# Antibody Fv designs against Ferrous iron transport protein A

Target, Ferrous iron transport protein A from Pseudomonadaceae: MHDLQAQRRYRIAGYRPGIGAAFRQRLFSMGLLPGAELQVRRVAPLGDPVQVDTRQCSLVLRRRDLAFLQLTPQD

Starting Fv, with the heavy chain (HC) and light chain (LC) each numbered sequentially: VH: EVQLVESGGGLVQPGRSLTLSCGASGFTFKDSDMHWVRQAPGKGLEWVSGIYDYTGKAGYADSVKGRFIISRDNAKNSLYLHMRSLTAEDTALYYCAKDEYELGQLGNILAYWGQGTLVTVSS VL: QSVLTQPPSVSAAPGQKVAISCSGSTSNTGITGFSWYQQFPGTAPKLLLYDNNKRPSGIPDRFSGSKSGTSATLGITGLQTGDEAVYFCSTFDFDLSALLFGGGTKLTVL

The predicted pose of the binder on its target:
Amino acid sequence: MHDLQAQRRYRIAGYRPGIGAAFRQRLFSMGLLPGAELQVRRVAPLGDPVQVDTRQCSLVLRRRDLAFLQLTPQD
Amino acid sequence: EVQLVESGGGLVQPGRSLTLSCGASGFTFKDSDMHWVRQAPGKGLEWVSGIYDYTGKAGYADSVKGRFIISRDNAKNSLYLHMRSLTAEDTALYYCAKDEYELGQLGNILAYWGQGTLVTVSS
Amino acid sequence: QSVLTQPPSVSAAPGQKVAISCSGSTSNTGITGFSWYQQFPGTAPKLLLYDNNKRPSGIPDRFSGSKSGTSATLGITGLQTGDEAVYFCSTFDFDLSALLFGGGTKLTVL
Repeated sequence: MHDLQAQRRYRIAGYRPGIGAAFRQRLFSMGLLPGAELQVRRVAPLGDPVQVDTRQCSLVLRRRDLAFLQLTPQD
Repeated sequence: EVQLVESGGGLVQPGRSLTLSCGASGFTFKDSDMHWVRQAPGKGLEWVSGIYDYTGKAGYADSVKGRFIISRDNAKNSLYLHMRSLTAEDTALYYCAKDEYELGQLGNILAYWGQGTLVTVSS
Repeated sequence: QSVLTQPPSVSAAPGQKVAISCSGSTSNTGITGFSWYQQFPGTAPKLLLYDNNKRPSGIPDRFSGSKSGTSATLGITGLQTGDEAVYFCSTFDFDLSALLFGGGTKLTVL
């Protein structure tokens, strides 16, 4: 699925089935939408949370939030 | 309405153990992150411990690591703090707090607090 | 490890404005944004601001906030005597997976 690695880039291929419409809209408004790229900057020592960069901003997210994104590793 | 009620505080001797409880209502407890925050008399706020949703993943302040254990019982809508090897420096009012999670914001939206339970560690 | 530093006290006259600073000691502070809490004597803390500058329902817009790197500022305009309280900043420390509070700033309205 996604084994997120620090300093790695990912493309968002889509949202997973079962995501609620309100939550999907919040991801969309933060720049976490299909076709966008994110870079994992780092992962906290306990494995959660994760710092990611999008084109618009830098975010700290939980793995459970990222699990709603279908991610494809880049390069 | 969200309601948090702490209990279990009291006077204990150094080196002893004590368990604090926090009864919660008015929200889906199992989906919420919960925290213990303490305040020594006349002092500021100190985060003690937090527990993430029903998975039980937890964090601790350095001052309590190895001595305190946070836990939750989702069937009883209850949060606990198991405190061992207490010292005078643990004397404080202990608050239970509910984190209001927002996407991209983690661990610092404590919108609801109980009124606290006092722990006094003295010989 | 990481510390949030606030001045111990600030004061200003009714109607004036004040700024309360909060300085993080490491690059791990402020990544997730800052929150601010107001505490009156004998009461539990109350959430005043989150995500640097967002106000929960019921908080008037004379309370504002900003972030610069690892530091945050709480601004209060139109000071009222009812604003006398202790104000705490807070943020998440990414490396410790832990919540931090500043030492608190006592506001006196003279």

All structures and effects on binding described here are computed, not measured.

## LC L96T

LC L96T leaves predicted affinity about where it was. L96, in CDR-L3, has no lasting contact with the target, and the smaller, more polar threonine only grazes target P45. The salt bridge between neighboring LC D95 and target R42 is lost, with no clear net cost. The starting Fv remains the best design so far.

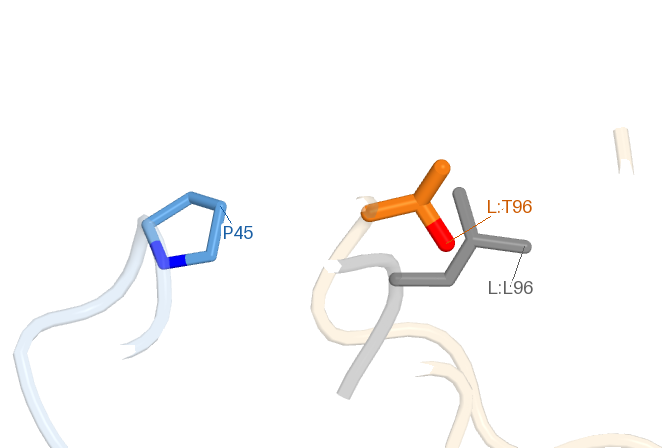
LC L96T near target P45, with the old side chain in gray, the new one in orange and target residues in blue. These views use one predicted model apiece and draw its polar contacts as dashes; some don't hold up in repeat predictions, and the text doesn't count them.

## HC E100Q

The design with HC E100Q ranks level with the start. The substitution removes a negative charge from CDR-H3 while keeping the side chain's size. Neither glutamate nor glutamine holds a contact with the target, which probably explains why the charge matters so little. E100 stays.

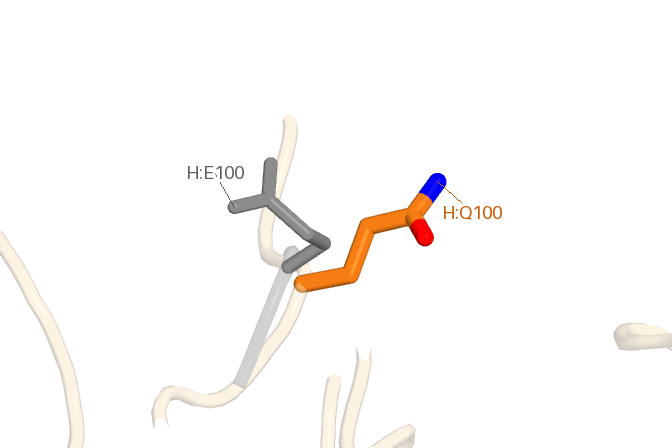
HC E100Q, with the old binder laid onto the new pose and no target residue close enough to be drawn.

## LC I31V

LC I31V is computed to be neutral. In CDR-L1, I31 rests against target V60, whereas the shorter valine only brushes target R42, Q51 and V60. Elsewhere, HC D99 gains a salt bridge with target R62. Looser packing and a new charge pair may offset each other, and the substitution is not kept.

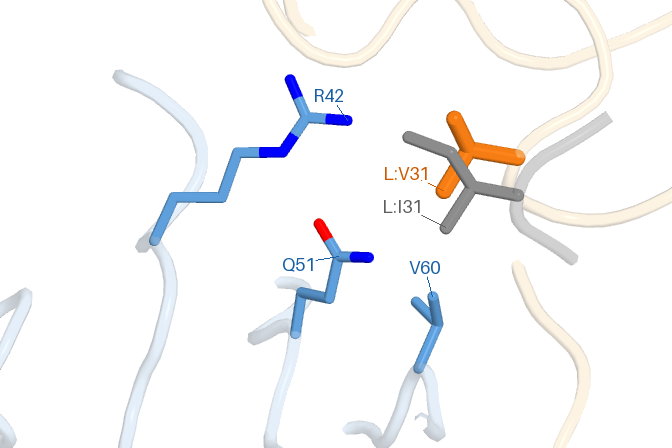
LC I31V beside target R42, Q51 and V60.

## HC Q105R

With HC Q105R, predicted binding is essentially unchanged. Glutamine at this CDR-H3 position makes only glancing contact with target V60, and so does arginine. The added positive charge finds no salt-bridge partner on the target, so it appears to have little to offer. Q105 is retained.

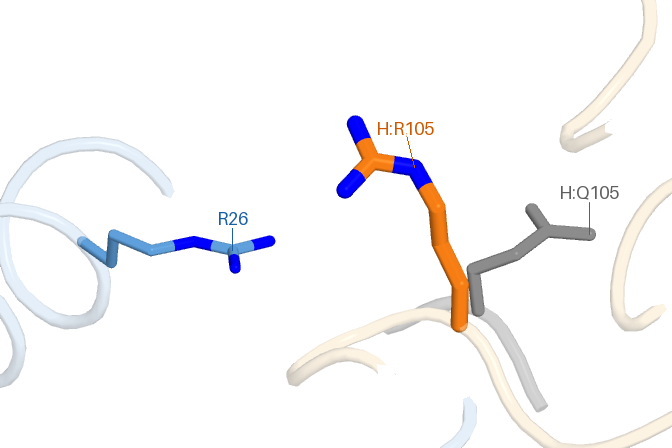
HC Q105R, shown with target R26.

## HC L106M

HC L106M is predicted to bind about as well as the start. Leucine in CDR-H3 lies against target P49 and R62, and methionine does the same. Either hydrophobic side chain seems able to cover the proline ring and the nonpolar stretch of the arginine. The design is not carried forward.

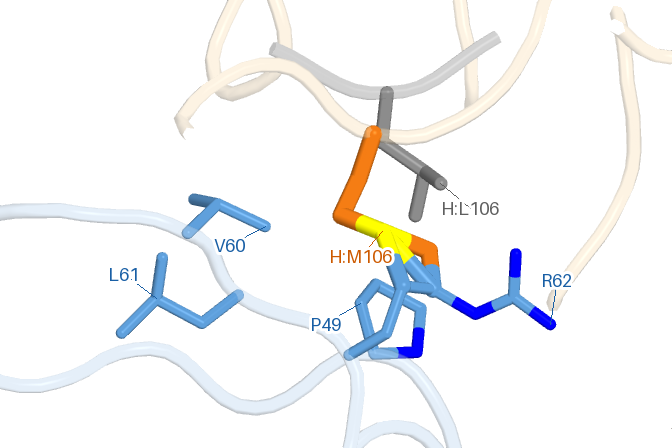
HC L106M among target P49, V60, L61 and R62.

## HC Y101W

Predicted affinity holds steady with HC Y101W. Y101, in CDR-H3, sits against target R62 and D65 and forms a hydrogen bond with D65. The larger tryptophan keeps R62 and reaches V60 but gives up D65. HC D33 also ends up near the like charge of target D48. These changes bring no net advantage, and tyrosine stays.

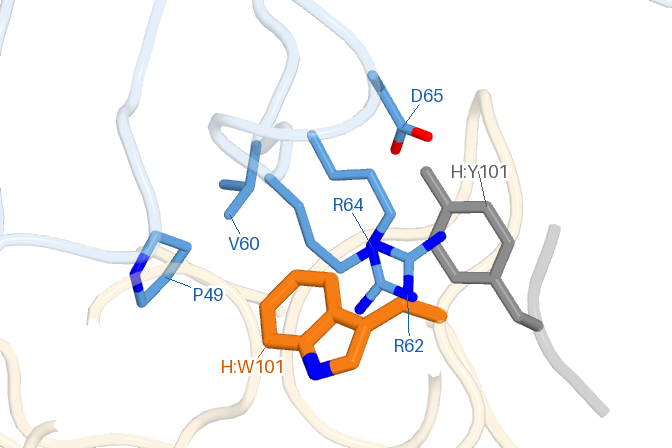
HC Y101W with target P49, V60, R62, R64 and D65.

## HC L103F

HC L103F makes no appreciable difference to the ranking. L103, in CDR-H3, touches a largely hydrophobic patch formed by target F23, R26, L27 and M30, along with D65. Phenylalanine keeps only the contact with F23. That so much packing can go without a penalty suggests that leucine's broad reach adds little. The start is still the best design so far.

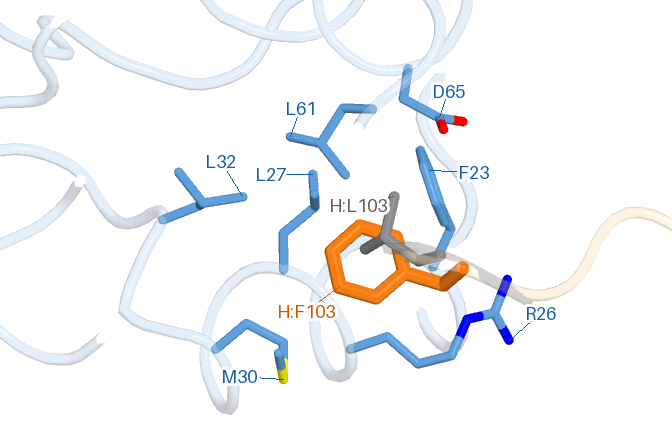
HC L103F facing target F23, R26, L27, M30 and D65.

## HC Y101G

The computed effect of HC Y101G is negligible. Removing the side chain ends tyrosine's packing and its hydrogen bond to target D65, but the glycine backbone bonds to target R64. Further along the loop, HC L103 trades target R26 for F68, and the HC G104 backbone gains a hydrogen bond to R26. The loop seems to compensate by settling differently. Glycine is not adopted.

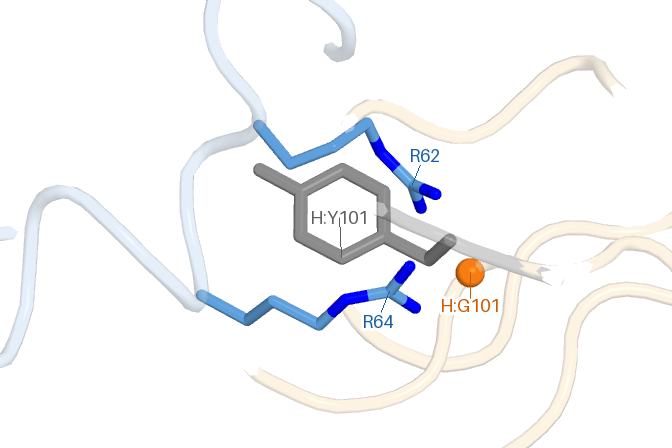
HC Y101G near target R62 and R64, with the old binder laid onto the new pose.

## HC Y101H

HC Y101H ranks alongside the start. The smaller histidine ring leans on target R64 instead of R62 and D65, and the hydrogen bond to D65 disappears. As with glycine, HC L103 leaves target R26 and picks up F68. One set of contacts apparently substitutes for another, and the best design so far is unchanged.

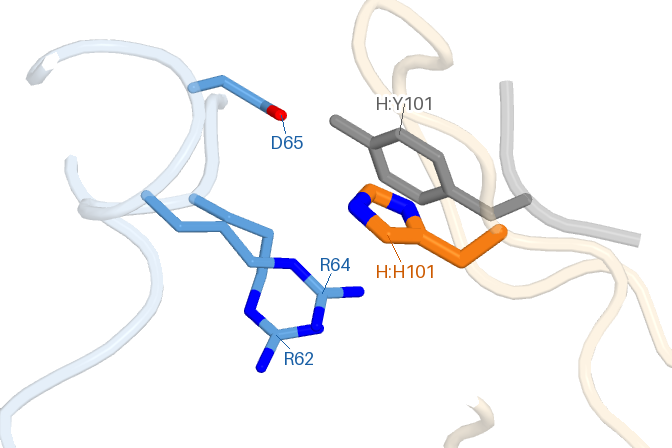
HC Y101H beside target R62, R64 and D65.

## LC T32G

Predicted affinity neither rises nor falls with LC T32G. Threonine in CDR-L1 touches target V60, while glycine has no persistent contact with the target. The small amount of surface that threonine covers thus seems to contribute little. T32 stays in place.

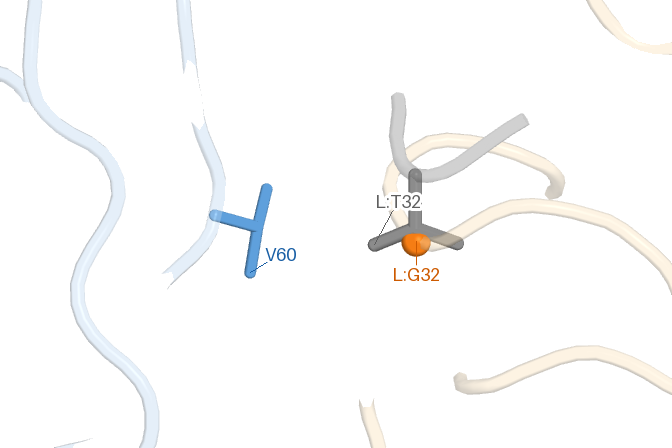
LC T32G next to target V60.

## HC Y101S

HC Y101S is computed to be neutral in the starting Fv. Tyrosine's packing and its bond to target D65 give way to hydrogen bonds from serine to target R62 and R64, including a backbone bond to R64. HC L103 gains contact with target R64 and F68 and loses R26. The polar contacts plausibly make up for the missing ring, but the design does not displace the start.

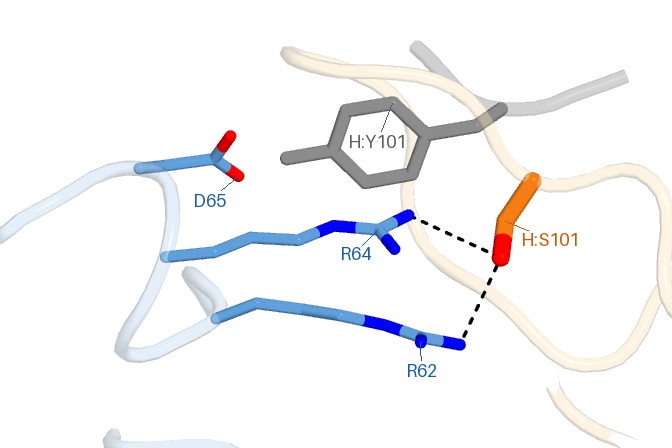
HC Y101S with target R62, R64 and D65.

## HC L103P

The design with HC L103P is predicted to bind far better. Where leucine touches target F23, R26, L27, M30 and D65, proline touches only F23. The contacts at this position do not explain the gain, since phenylalanine narrows them in the same way without any benefit.

Proline differs from both residues in that its ring restricts the backbone. One reasonable inference is that it holds CDR-H3 in a shape that suits the target. This becomes the best design so far, and P103 is carried forward.

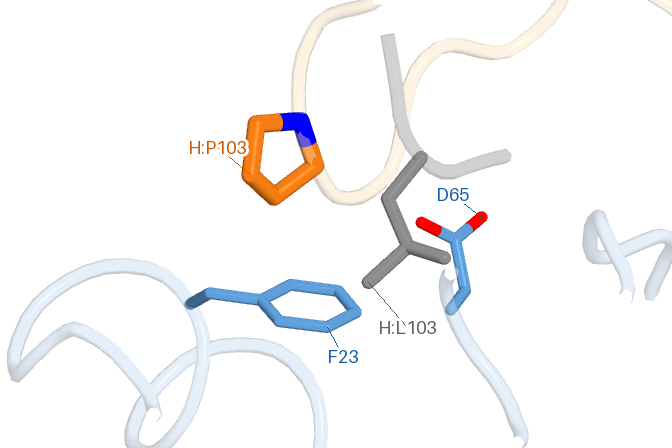
HC L103P near target F23 and D65, with the old binder laid onto the new pose.

## LC S97Q

Added to the P103 design, LC S97Q ranks worse. Here S97, in CDR-L3, lies against target P45 and L46 and forms a hydrogen bond with the L46 backbone. Glutamine keeps these contacts and adds a bond to the backbone of target D48.

The losses are on the other chain: HC T55 no longer bonds to the target L46 backbone, and HC Q105 comes away from target R62. The longer side chain may disturb how both chains fit around this target loop, at a cost greater than its extra bond is worth. Serine is kept.

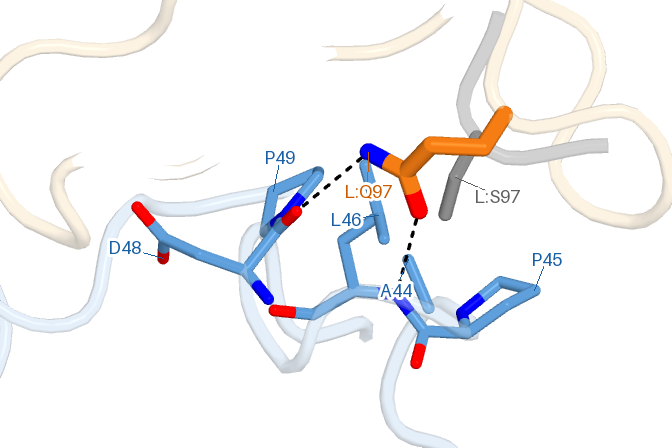
LC S97Q along target A44, P45, L46, D48 and P49.

## LC T32M

Predicted affinity rises when LC T32M is added to the P103 design. In that design, threonine only skims target V60. Methionine, longer and nonpolar, settles against both V60 and P49. Elsewhere, the HC P103 backbone gains a hydrogen bond to target R26, and HC D53 loses its salt bridge with target R64.

Better cover of this hydrophobic spot is a likely source of the gain. That reading also fits the earlier glycine result, because threonine has little packing to lose. The best design so far now carries HC P103 and LC M32.

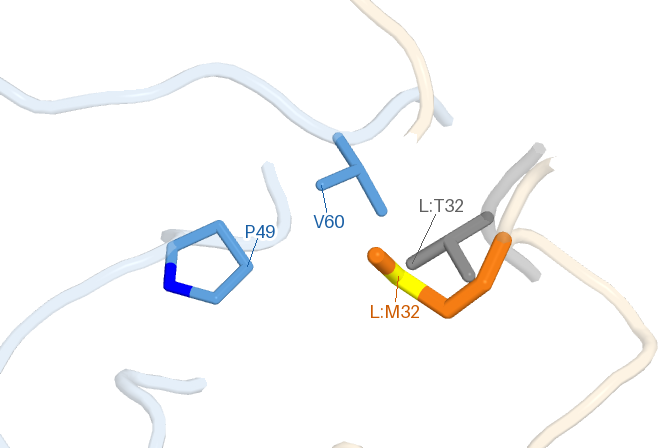
LC T32M with target P49 and V60.

## LC F94L

LC F94L is computed to be strongly unfavorable relative to the P103 and M32 design. F94, in CDR-L3, spreads across target R42, V43, A44, P49, V50 and Q51, a surface made of strand and loop residues. Leucine retains only R42, P49 and Q51. HC T55 also loses contact with target D48, and LC I31 with target V60.

Leucine is hydrophobic too, so the missing property is probably the breadth and flatness of the aromatic ring. F94 stays.

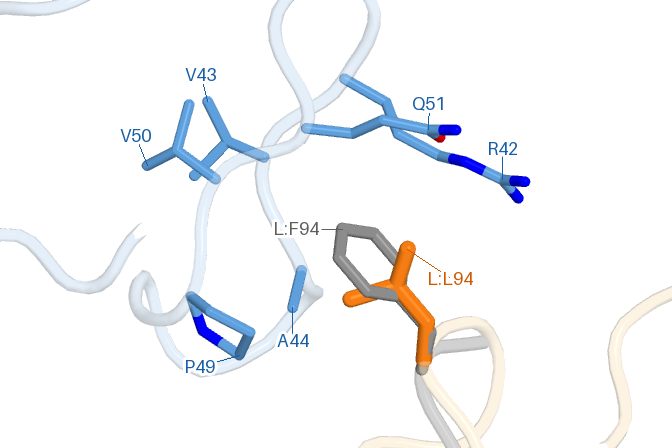
LC F94L against target R42, V43, A44, P49, V50 and Q51.

## LC F94I

With LC F94I, predicted affinity falls sharply. Isoleucine reaches target R42, A44 and P49 but misses V43, V50 and Q51. LC N28 gains a hydrogen bond to target R42, and the backbone bond to target R26 moves from HC P103 to HC G104, but neither change rescues the design.

Both aliphatic replacements lose target V43 and V50, which supports the idea that this surface needs a ring to span it. Phenylalanine is again retained.

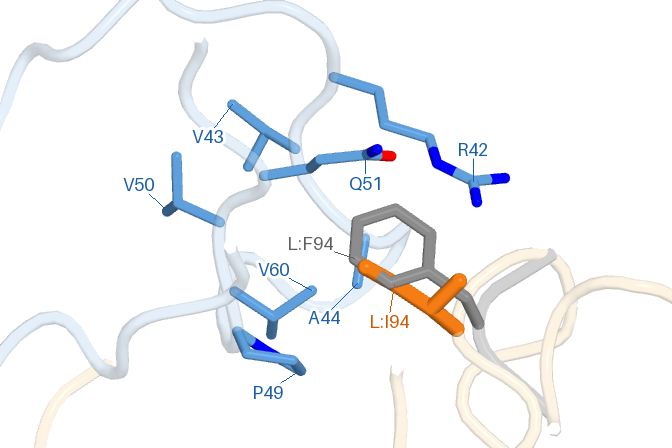
LC F94I with target R42, V43, A44, P49, V50, Q51 and V60.

## HC Y101S alongside HC P103 and LC M32

In this background, HC Y101S is predicted to bind far worse. Y101 now lies against target R64 and D65 and bonds to D65, whereas serine offers only a hydrogen bond to R64. HC Q105 loses its packing against target R62, the HC G107 backbone loses its bond to R62, and HC T55 loses its bond to the target L46 backbone. LC N28 gains a bond to target R42.

The same substitution is neutral in the starting Fv, where HC L103 picks up new contacts. With proline at 103, the loop may be less able to adjust and may rely more on tyrosine, although the two backgrounds also differ at LC 32. Y101 is kept.

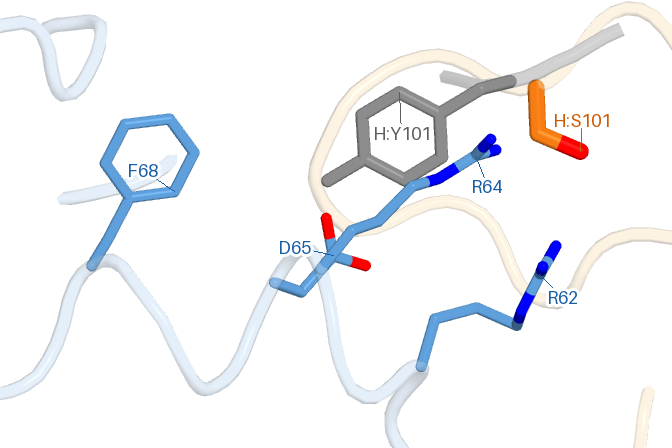
HC Y101S near target R62, R64, D65 and F68.

## The resulting design

The best design overall combines HC L103P and LC T32M. It ranks far better than the start, and its predicted interface is of moderate confidence.

Final sequences: VH: EVQLVESGGGLVQPGRSLTLSCGASGFTFKDSDMHWVRQAPGKGLEWVSGIYDYTGKAGYADSVKGRFIISRDNAKNSLYLHMRSLTAEDTALYYCAKDEYEPGQLGNILAYWGQGTLVTVSS VL: QSVLTQPPSVSAAPGQKVAISCSGSTSNTGIMGFSWYQQFPGTAPKLLLYDNNKRPSGIPDRFSGSKSGTSATLGITGLQTGDEAVYFCSTFDFDLSALLFGGGTKLTVL

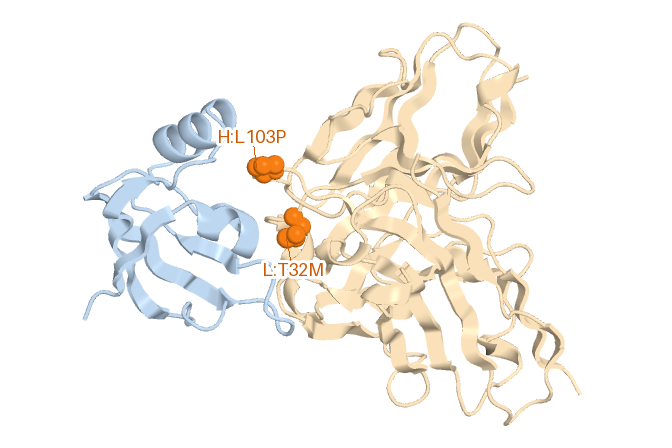
The whole final complex, with the target in pale blue, the binder in pale orange and the side chains that differ from the start as orange spheres.

## What this target wants from a binder

The predictions favor a broad aromatic side chain at LC 94, covering target R42 to A44 and P49 to Q51. Close by, they favor a long hydrophobic residue at LC 32, with methionine reaching target P49 and V60. In CDR-H3 they favor proline at HC 103 beside target F23, probably for its effect on loop shape. With those two substitutions in place, tyrosine at HC 101 is strongly preferred to serine, lying against target R64 and bonding to D65.

The modelled interface also includes salt bridges from HC D33 to target R62 and from LC D95 to target R42, though neither residue is substituted here. The small polar residues LC S97 and HC T55 bond to the target L46 backbone.

The predictions argue against leucine or isoleucine at LC 94, glutamine at LC 97, and serine at HC 101 in the improved design. An added hydrogen bond is no assurance of a gain when neighboring contacts are lost, and a substitution that is harmless in one design needs checking again once other positions have changed.